Interviewer: What is the target?

Designer: UbiX, a bacterial flavin prenyltransferase. Every structure and outcome here comes from computation, and none from measurement.

Interviewer: Here is the target sequence: MHVMPQPQTQTRRVIVAITGASGSIYGIRLLELMRPLPDVETHLILSRSGRLTLSAEYDGSVADVEALADVVHAVGNIGAPPSSGSFQMHGMLIAPCSVRTASNIAYGNTGELISRAADVMLKERRGLVIAIRETPLHSGHLETLSKLSQLGAVIFPPVPSFYHRPQTLNDIVDQTCMRMLDQIDIAVQAAPRWGEAGGVRAIGGPEMD

And the starting minibinder: SNDPDDPENAAFIRELLRKFMRLVEELGEIPLEELADFVLDALERRGITSEDFQIRVFKEFVKAYEAEQARR

Folding the sequences together gives this model.
Amino acid sequence: MHVMPQPQTQTRRVIVAITGASGSIYGIRLLELMRPLPDVETHLILSRSGRLTLSAEYDGSVADVEALADVVHAVGNIGAPPSSGSFQMHGMLIAPCSVRTASNIAYGNTGELISRAADVMLKERRGLVIAIRETPLHSGHLETLSKLSQLGAVIFPPVPSFYHRPQTLNDIVDQTCMRMLDQIDIAVQAAPRWGEAGGVRAIGGPEMD
Amino acid sequence: SNDPDDPENAAFIRELLRKFMRLVEELGEIPLEELADFVLDALERRGITSEDFQIRVFKEFVKAYEAEQARR
Repeated sequence: MHVMPQPQTQTRRVIVAITGASGSIYGIRLLELMRPLPDVETHLILSRSGRLTLSAEYDGSVADVEALADVVHAVGNIGAPPSSGSFQMHGMLIAPCSVRTASNIAYGNTGELISRAADVMLKERRGLVIAIRETPLHSGHLETLSKLSQLGAVIFPPVPSFYHRPQTLNDIVDQTCMRMLDQIDIAVQAAPRWGEAGGVRAIGGPEMD
Repeated sequence: SNDPDDPENAAFIRELLRKFMRLVEELGEIPLEELADFVLDALERRGITSEDFQIRVFKEFVKAYEAEQARR
């Protein structure tokens, strides 16, 4: 049994995919940040390797992460609703995205649900955010990322910003996830924006107008 | 079988770890995703499909890998 949908009206479906690259914390945090949003329904897809790498990086269980999402789809279930353009998806975030998954999407290798769903986002001209996690990058990786950008994906390496003066790793993760969600027009208050939370007008920090 | 207490599984996993550590010696650094693929492919070919069992083996391999990298 999947986590039951929230009882609130949910009009925007968002896919969060977690692949086997380091950085499962980003996908987990995206789910957490969207959970209280009454107009968002989250759909989680974990890659085969992502289930293992998540277990090495996260203190809770894979089941605990699945419980954060409204709907969970098995990565092998090609027939699941995210594989169809007629199933209205608002956007998709792949966080973290391995170079293998990026390559699969860029070159049309859609043999599993993450790459299939991403392909649907591209052809339907819906938001696709690729939080690529690979460093350093060689020219082949850059060509792959360039192709994805030309197809309309947002290439979003999860590099930290420091203008908001983060004090913890969680501060960095929160700000990064907030900015990823901005790419699909989902505003969350995960980090200071223009005079929010604390009322501080820090040098290099966002200020509310 | 999916029995983590089966001696045949224990022997298989020990030998798999030896093979993996020889590969690490030759290649040096291996991305975490490739380590996960190596473990998953080997365990599934053997019929070890229990996720809890697979995760336990993977964590053992990660620990051995990290210990070896710390010596370099």

Where is the site?

Designer: It centers on a helical stretch of the target that includes R48, S49, R51, L52, T53, S55 and A56. Nearby lie loop residues T19 to S22 and S98, along with R100. The binder meets it with helices 2 and 3. Each round is compared with the template, meaning the best design so far.

Interviewer: Suppose we introduce E33Q+E44Q+F58L. What happens to binding?

Designer: Predicted binding falls sharply, and the variant cannot be placed reliably. Binder E33 hydrogen-bonds to the target's G20 backbone, S49 and S98, and forms a salt bridge with R100. Binder E44 pairs with target R48, while F58 rests against target L52, T53 and A56. Two charges and an aromatic ring go at once, so no single replacement can be blamed.

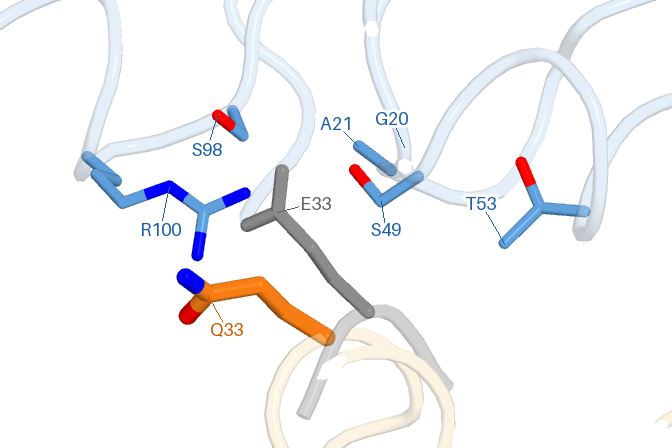
E33Q overlaid on the earlier pose near target G20, S49, S98 and R100, with the old side chain gray, the new one orange and target residues blue. Each close-up shows one of several predicted models, with close polar atoms joined by dashes; the text follows the consensus of the predictions, so the two can differ.

Interviewer: Is the E51K variant a stronger or weaker binder than the template?

Designer: Weaker, in the prediction. The lysine on helix 3 still touches target R51, but the salt bridge is gone, as is binder E33's hydrogen bond to the G20 backbone. Putting a positive charge beside an arginine is the likely cost.

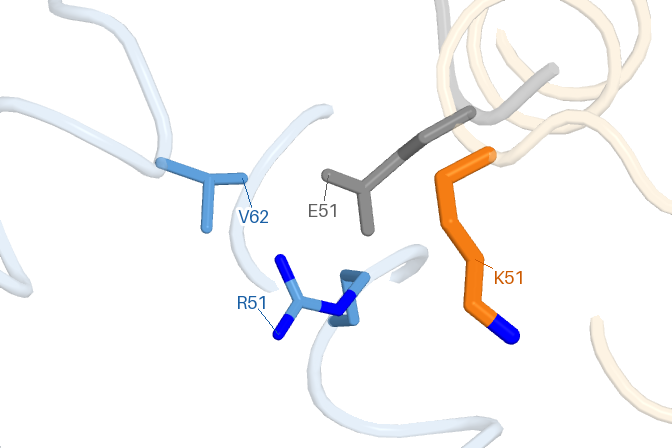
E51K beside target R51 and V62.

Interviewer: What's the likely effect of E33R+E51Q+F58V?

Designer: Likely a large loss in binding, with no dependable pose. The acids that paired with target R100 and R51 become positive and neutral, respectively, and valine has much less surface than phenylalanine to lay against the target helix. Any of these could contribute.

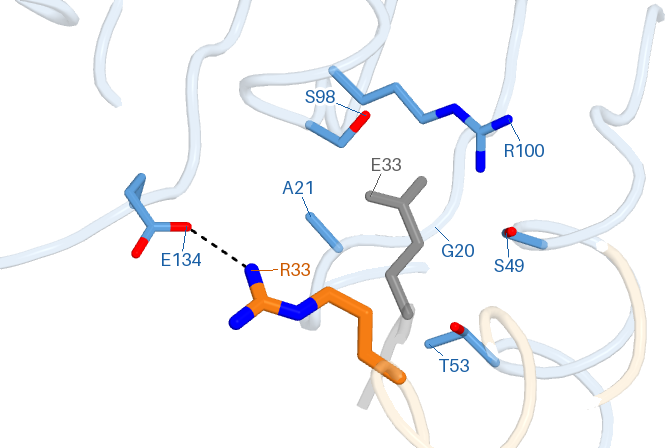
E33R near target G20, S49, S98 and R100.

Interviewer: Is the A36L variant going to bind the target worse?

Designer: Yes, far worse by prediction, and no convincing complex emerges. Binder A36, on helix 2, sits against target S49 and L52. As the sole replacement, it suggests there is room for a methyl group here but too little for leucine.

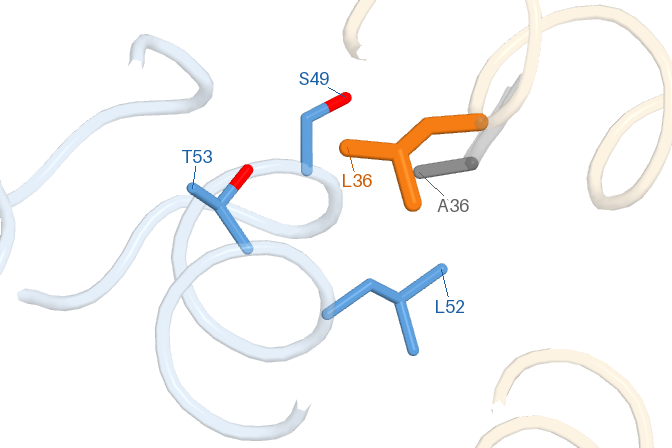
A36L next to target S49, L52 and T53.

Interviewer: And if we introduce V62L, what happens to binding?

Designer: Predicted binding increases. The binder's valine on helix 3 made no lasting contact, whereas the longer leucine just grazes target A56. Binder L32 also meets target S22, and K59 hydrogen-bonds to the target's S55 backbone. The extra reach may help seat the helix. This becomes the template.

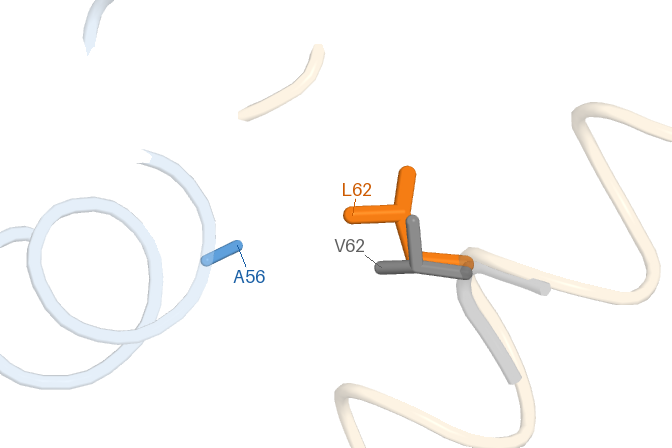
V62L with target A56.

Interviewer: Is L27E+A42G+Q69M stronger or weaker than that template?

Designer: Stronger, as modelled, so all three carry forward. They lie on helices 1, 2 and 3, and none holds a contact with the target before or after. Binder K59 even loses its new hydrogen bond. The contacts don't explain the gain.

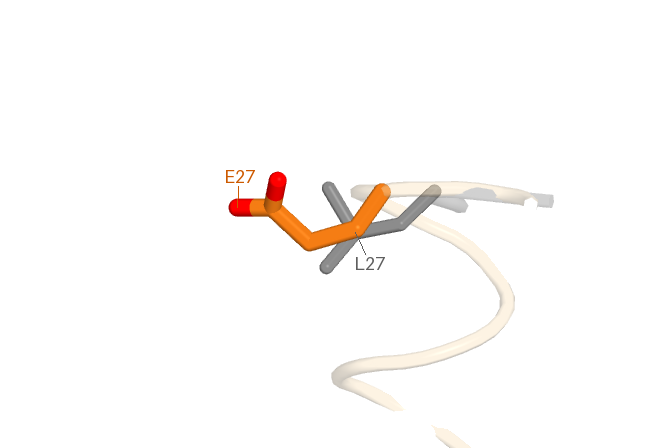
L27E, with no target residue close enough to show.

Interviewer: What's the likely effect of E33L+L40F+F58I?

Designer: Likely a steep loss in binding, and the pose becomes uncertain. Leucine cannot make binder E33's hydrogen bonds or salt bridge. L40, which lay against target R48 and L52, grows bulkier, while F58 gives up its ring. Their separate effects can't be told apart.

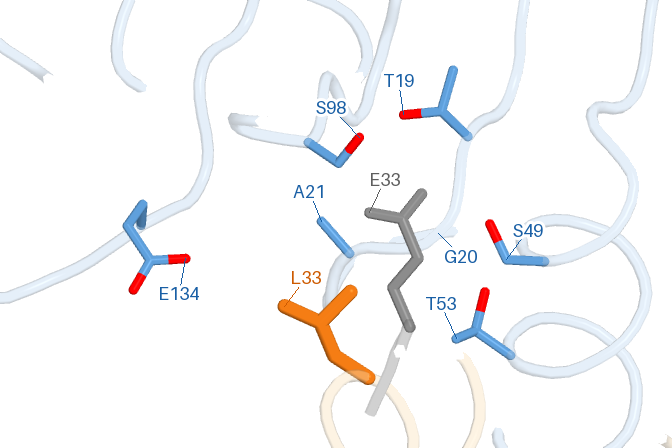
E33L near target G20, S49 and S98.

Interviewer: Is L32Y+F38V+L40F going to bind worse?

Designer: Yes, predicted binding is much worse, with no trustworthy placement. Binder L32 rested on target T53, and L40 on R48 and L52, so larger rings may crowd those spots. F38 had no regular contact with the target, though shrinking it could disturb the binder's own fold.

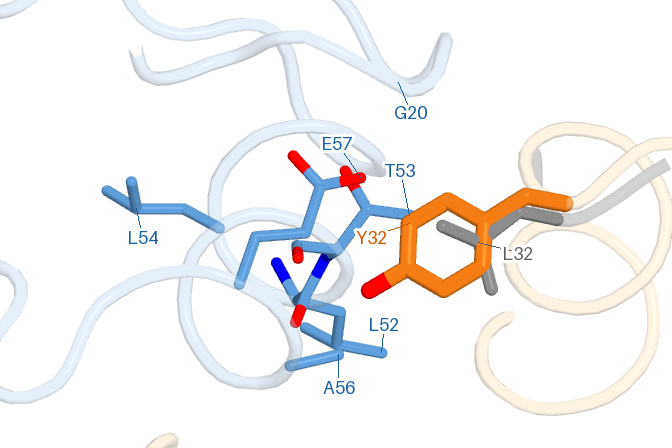
L32Y overlaid on the earlier pose near target G20, T53 and E57.

Interviewer: Say we introduce F20L. What happens to binding?

Designer: Predicted binding stays about where it is. Neither side chain at this helix 1 position engages the target, which fits the lack of effect. The template keeps F20.

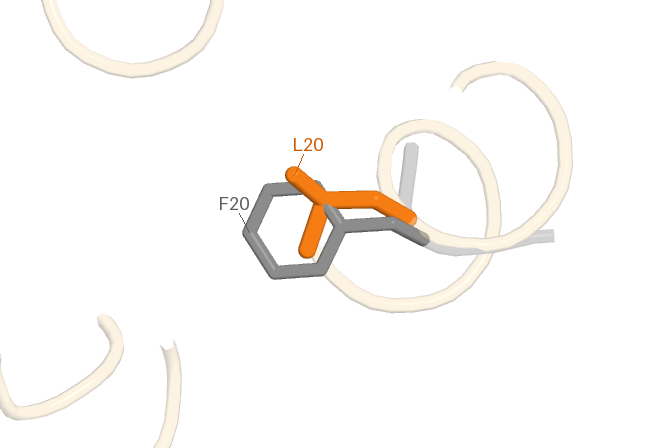
F20L, with no target residue near enough to draw.

Interviewer: Is D37E+V39L+K59A stronger or weaker than the template?

Designer: It is expected to be weaker. Binder D37 paired with target R100, but the longer glutamate turns to R48 and hydrogen-bonds to S49. Position 39 only brushes target L52 either way, and A59 loses the lysine's contact with S55. Binder E33 also loses its R100 salt bridge, and F58 its contact with T53. Leaving R100 without those acidic partners may matter, though no replacement is isolated.

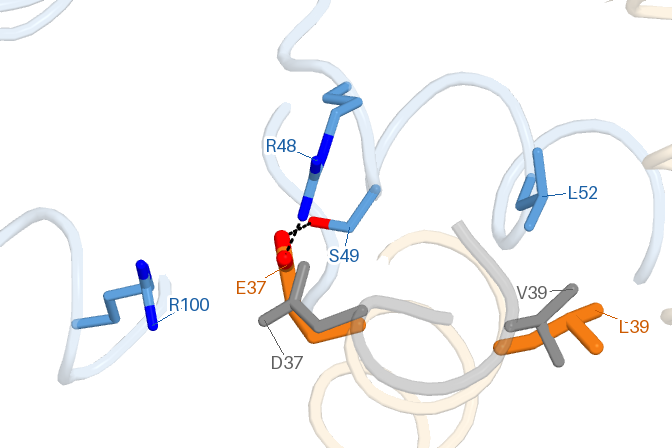
D37E and V39L with target R48, S49, L52 and R100.

Interviewer: What's the likely effect of E33D+A36Y+I55D?

Designer: Likely a major loss in binding, without a credible pose. Aspartate keeps the charge at binder position 33 but shortens its reach. Tyrosine goes where leucine already seemed too big, and I55, now lying against target L52, trades a hydrophobic side chain for a charged one. All are plausible causes.

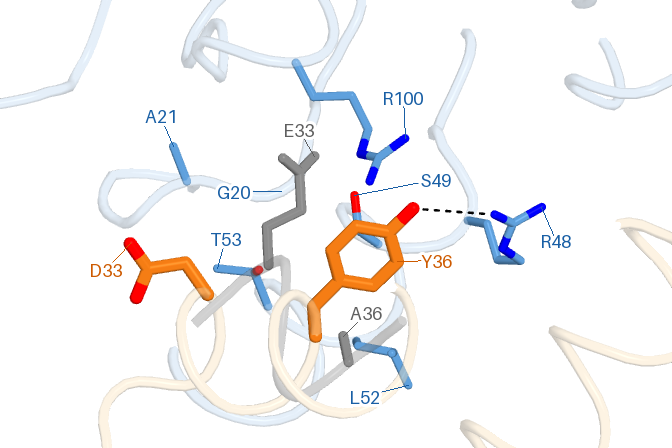
E33D and A36Y near target G20, S49, L52 and R100.

Interviewer: Is D37E+L40E+L62K going to bind worse?

Designer: Yes, far worse in the model, which finds no reliable arrangement. The binder's acid facing target R100 lengthens again, and the leucines beside target L52 and A56 become charged. Burying charges against nonpolar side chains is usually costly, which may apply here.

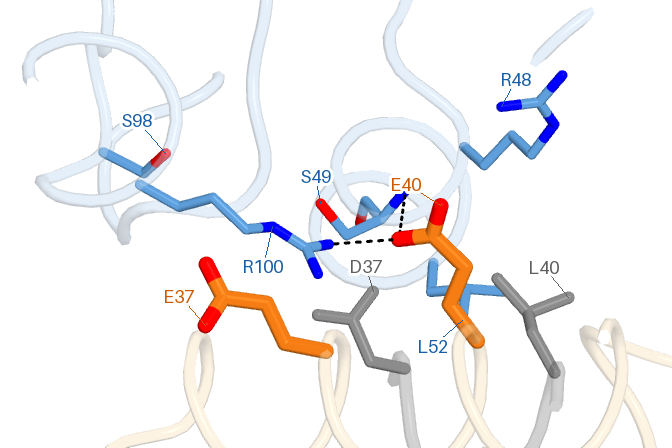
L40E and D37E near target R48, L52 and R100.

Interviewer: Suppose we introduce L32Y+L40K+D41E. What happens to binding?

Designer: Predicted binding drops heavily, and the pose is unresolved. Tyrosine again replaces the leucine at target T53. Binder K40 would bring positive charge near target R48, and D41, which paired with that arginine, gets longer. The loss belongs to the set as a whole.

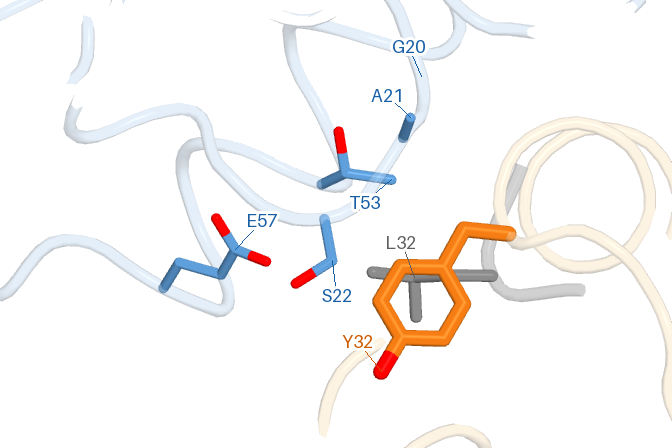
L32Y near target G20, S22, T53 and E57.

Interviewer: Is R45E+S50N+E66Q stronger or weaker than the template?

Designer: Stronger by prediction, and it becomes the template. These positions, on helix 2, the following loop and helix 3, keep clear of the target before and after. Binder L62 now settles more fully against target A56. An indirect adjustment is possible, but the contacts don't show which replacement helps.

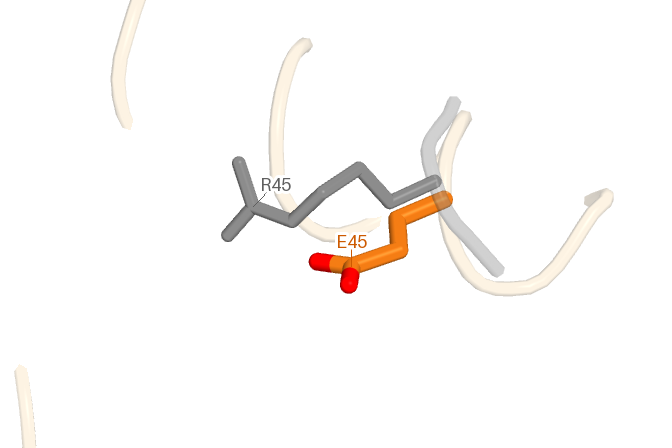
R45E, with no target residue close enough to appear.

Interviewer: What's the likely effect of E33R+E51F+I55A?

Designer: Likely a large loss in binding. Binder R33 touches target G20 and S98, but loses the glutamate's hydrogen bonds and puts like charge close to R100. F51 lies against target R51, L52 and V62, with no salt bridge, and A55 only skims L52 and S55. Binder L32, L40 and F58 pick up contacts while L62 leaves A56. The new packing apparently cannot make up for what is lost.

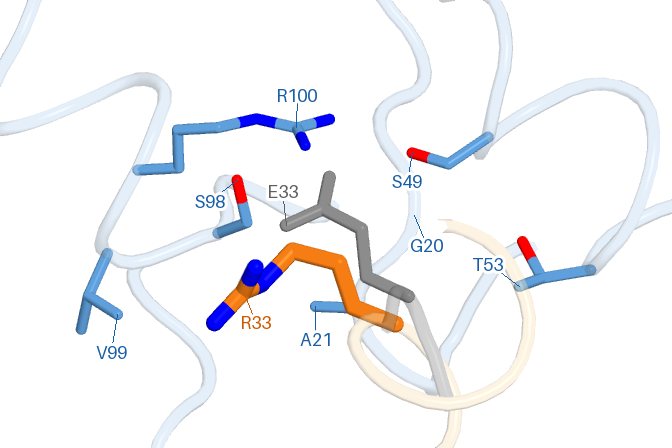
E33R with target G20, S49, S98 and R100.

Interviewer: Is the L32S variant going to bind worse?

Designer: Yes, it is predicted to be worse. Serine gains a hydrogen bond to the target's G20 backbone but gives up leucine's contact with T53. Helix 3 contacts shift too: binder I55 and K59 gain interactions with target S55, and F58 with A56, while I55 leaves L52 and L62 leaves A56. The hydrophobic contact seems worth more than the new bond.

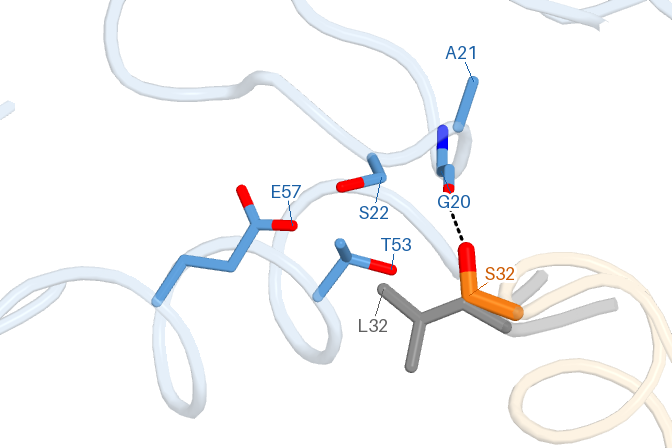
L32S near target G20, S22 and T53.

Interviewer: If we introduce E33K+A36Q+D37S, what happens to binding?

Designer: Predicted binding decreases greatly, and no pose can be trusted. Both of the binder's acidic partners for target R100 disappear, one turning positive, while glutamine enlarges the small side chain against S49 and L52. Charge and crowding could both be involved.

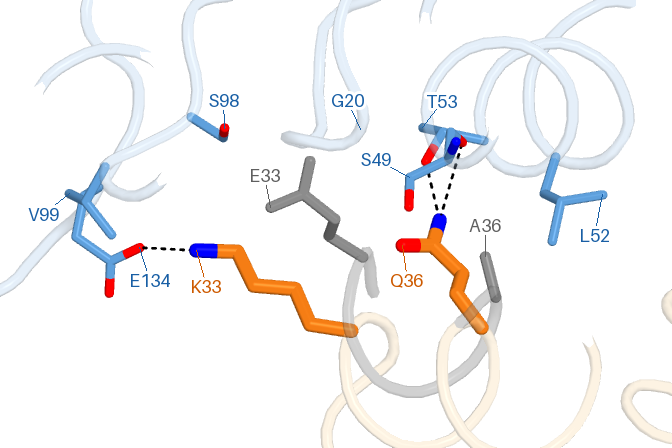
E33K and A36Q near target G20, S49, L52 and S98.

Interviewer: Which design comes out best overall?

Designer: The one carrying L27E+A42G+R45E+S50N+V62L+E66Q+Q69M. Its predicted binding is far better than the starting design's, and its interface is modelled with confidence. Of those replacements, only V62L touches the target.

Its sequence is: SNDPDDPENAAFIRELLRKFMRLVEEEGEIPLEELADFVLDGLEERGITNEDFQIRVFKEFLKAYQAEMARR

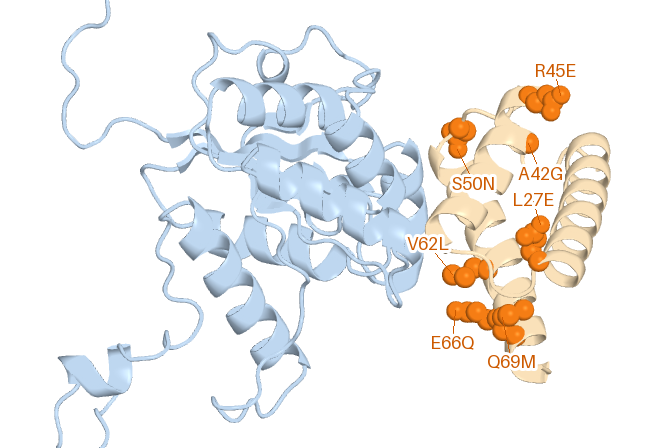
The final complex, with the target pale blue, the binder pale orange and the side chains that differ from the start as orange spheres.

Interviewer: So what does this target want from a binder?

Designer: The predictions favor acids facing its arginines: binder E33 and D37 at R100, D41 and E44 at R48, and E51 at R51. E33 also hydrogen-bonds to the target's G20 backbone, S49 and S98. Every variant replacing it fares far worse, though always alongside other replacements.

They also favor a fitted hydrophobic face: binder L32 at target T53, a small A36 at S49 and L52, L40, I55 and F58 around L52, and L62 reaching A56, with K59 resting by S55.

Single replacements argue against bulk at binder position 36, positive charge at 51 and a small polar residue at 32. Less directly, the combined ones warn against losing the acid at 33, placing rings at 32 or 40, shrinking F58, or putting charges into the hydrophobic face.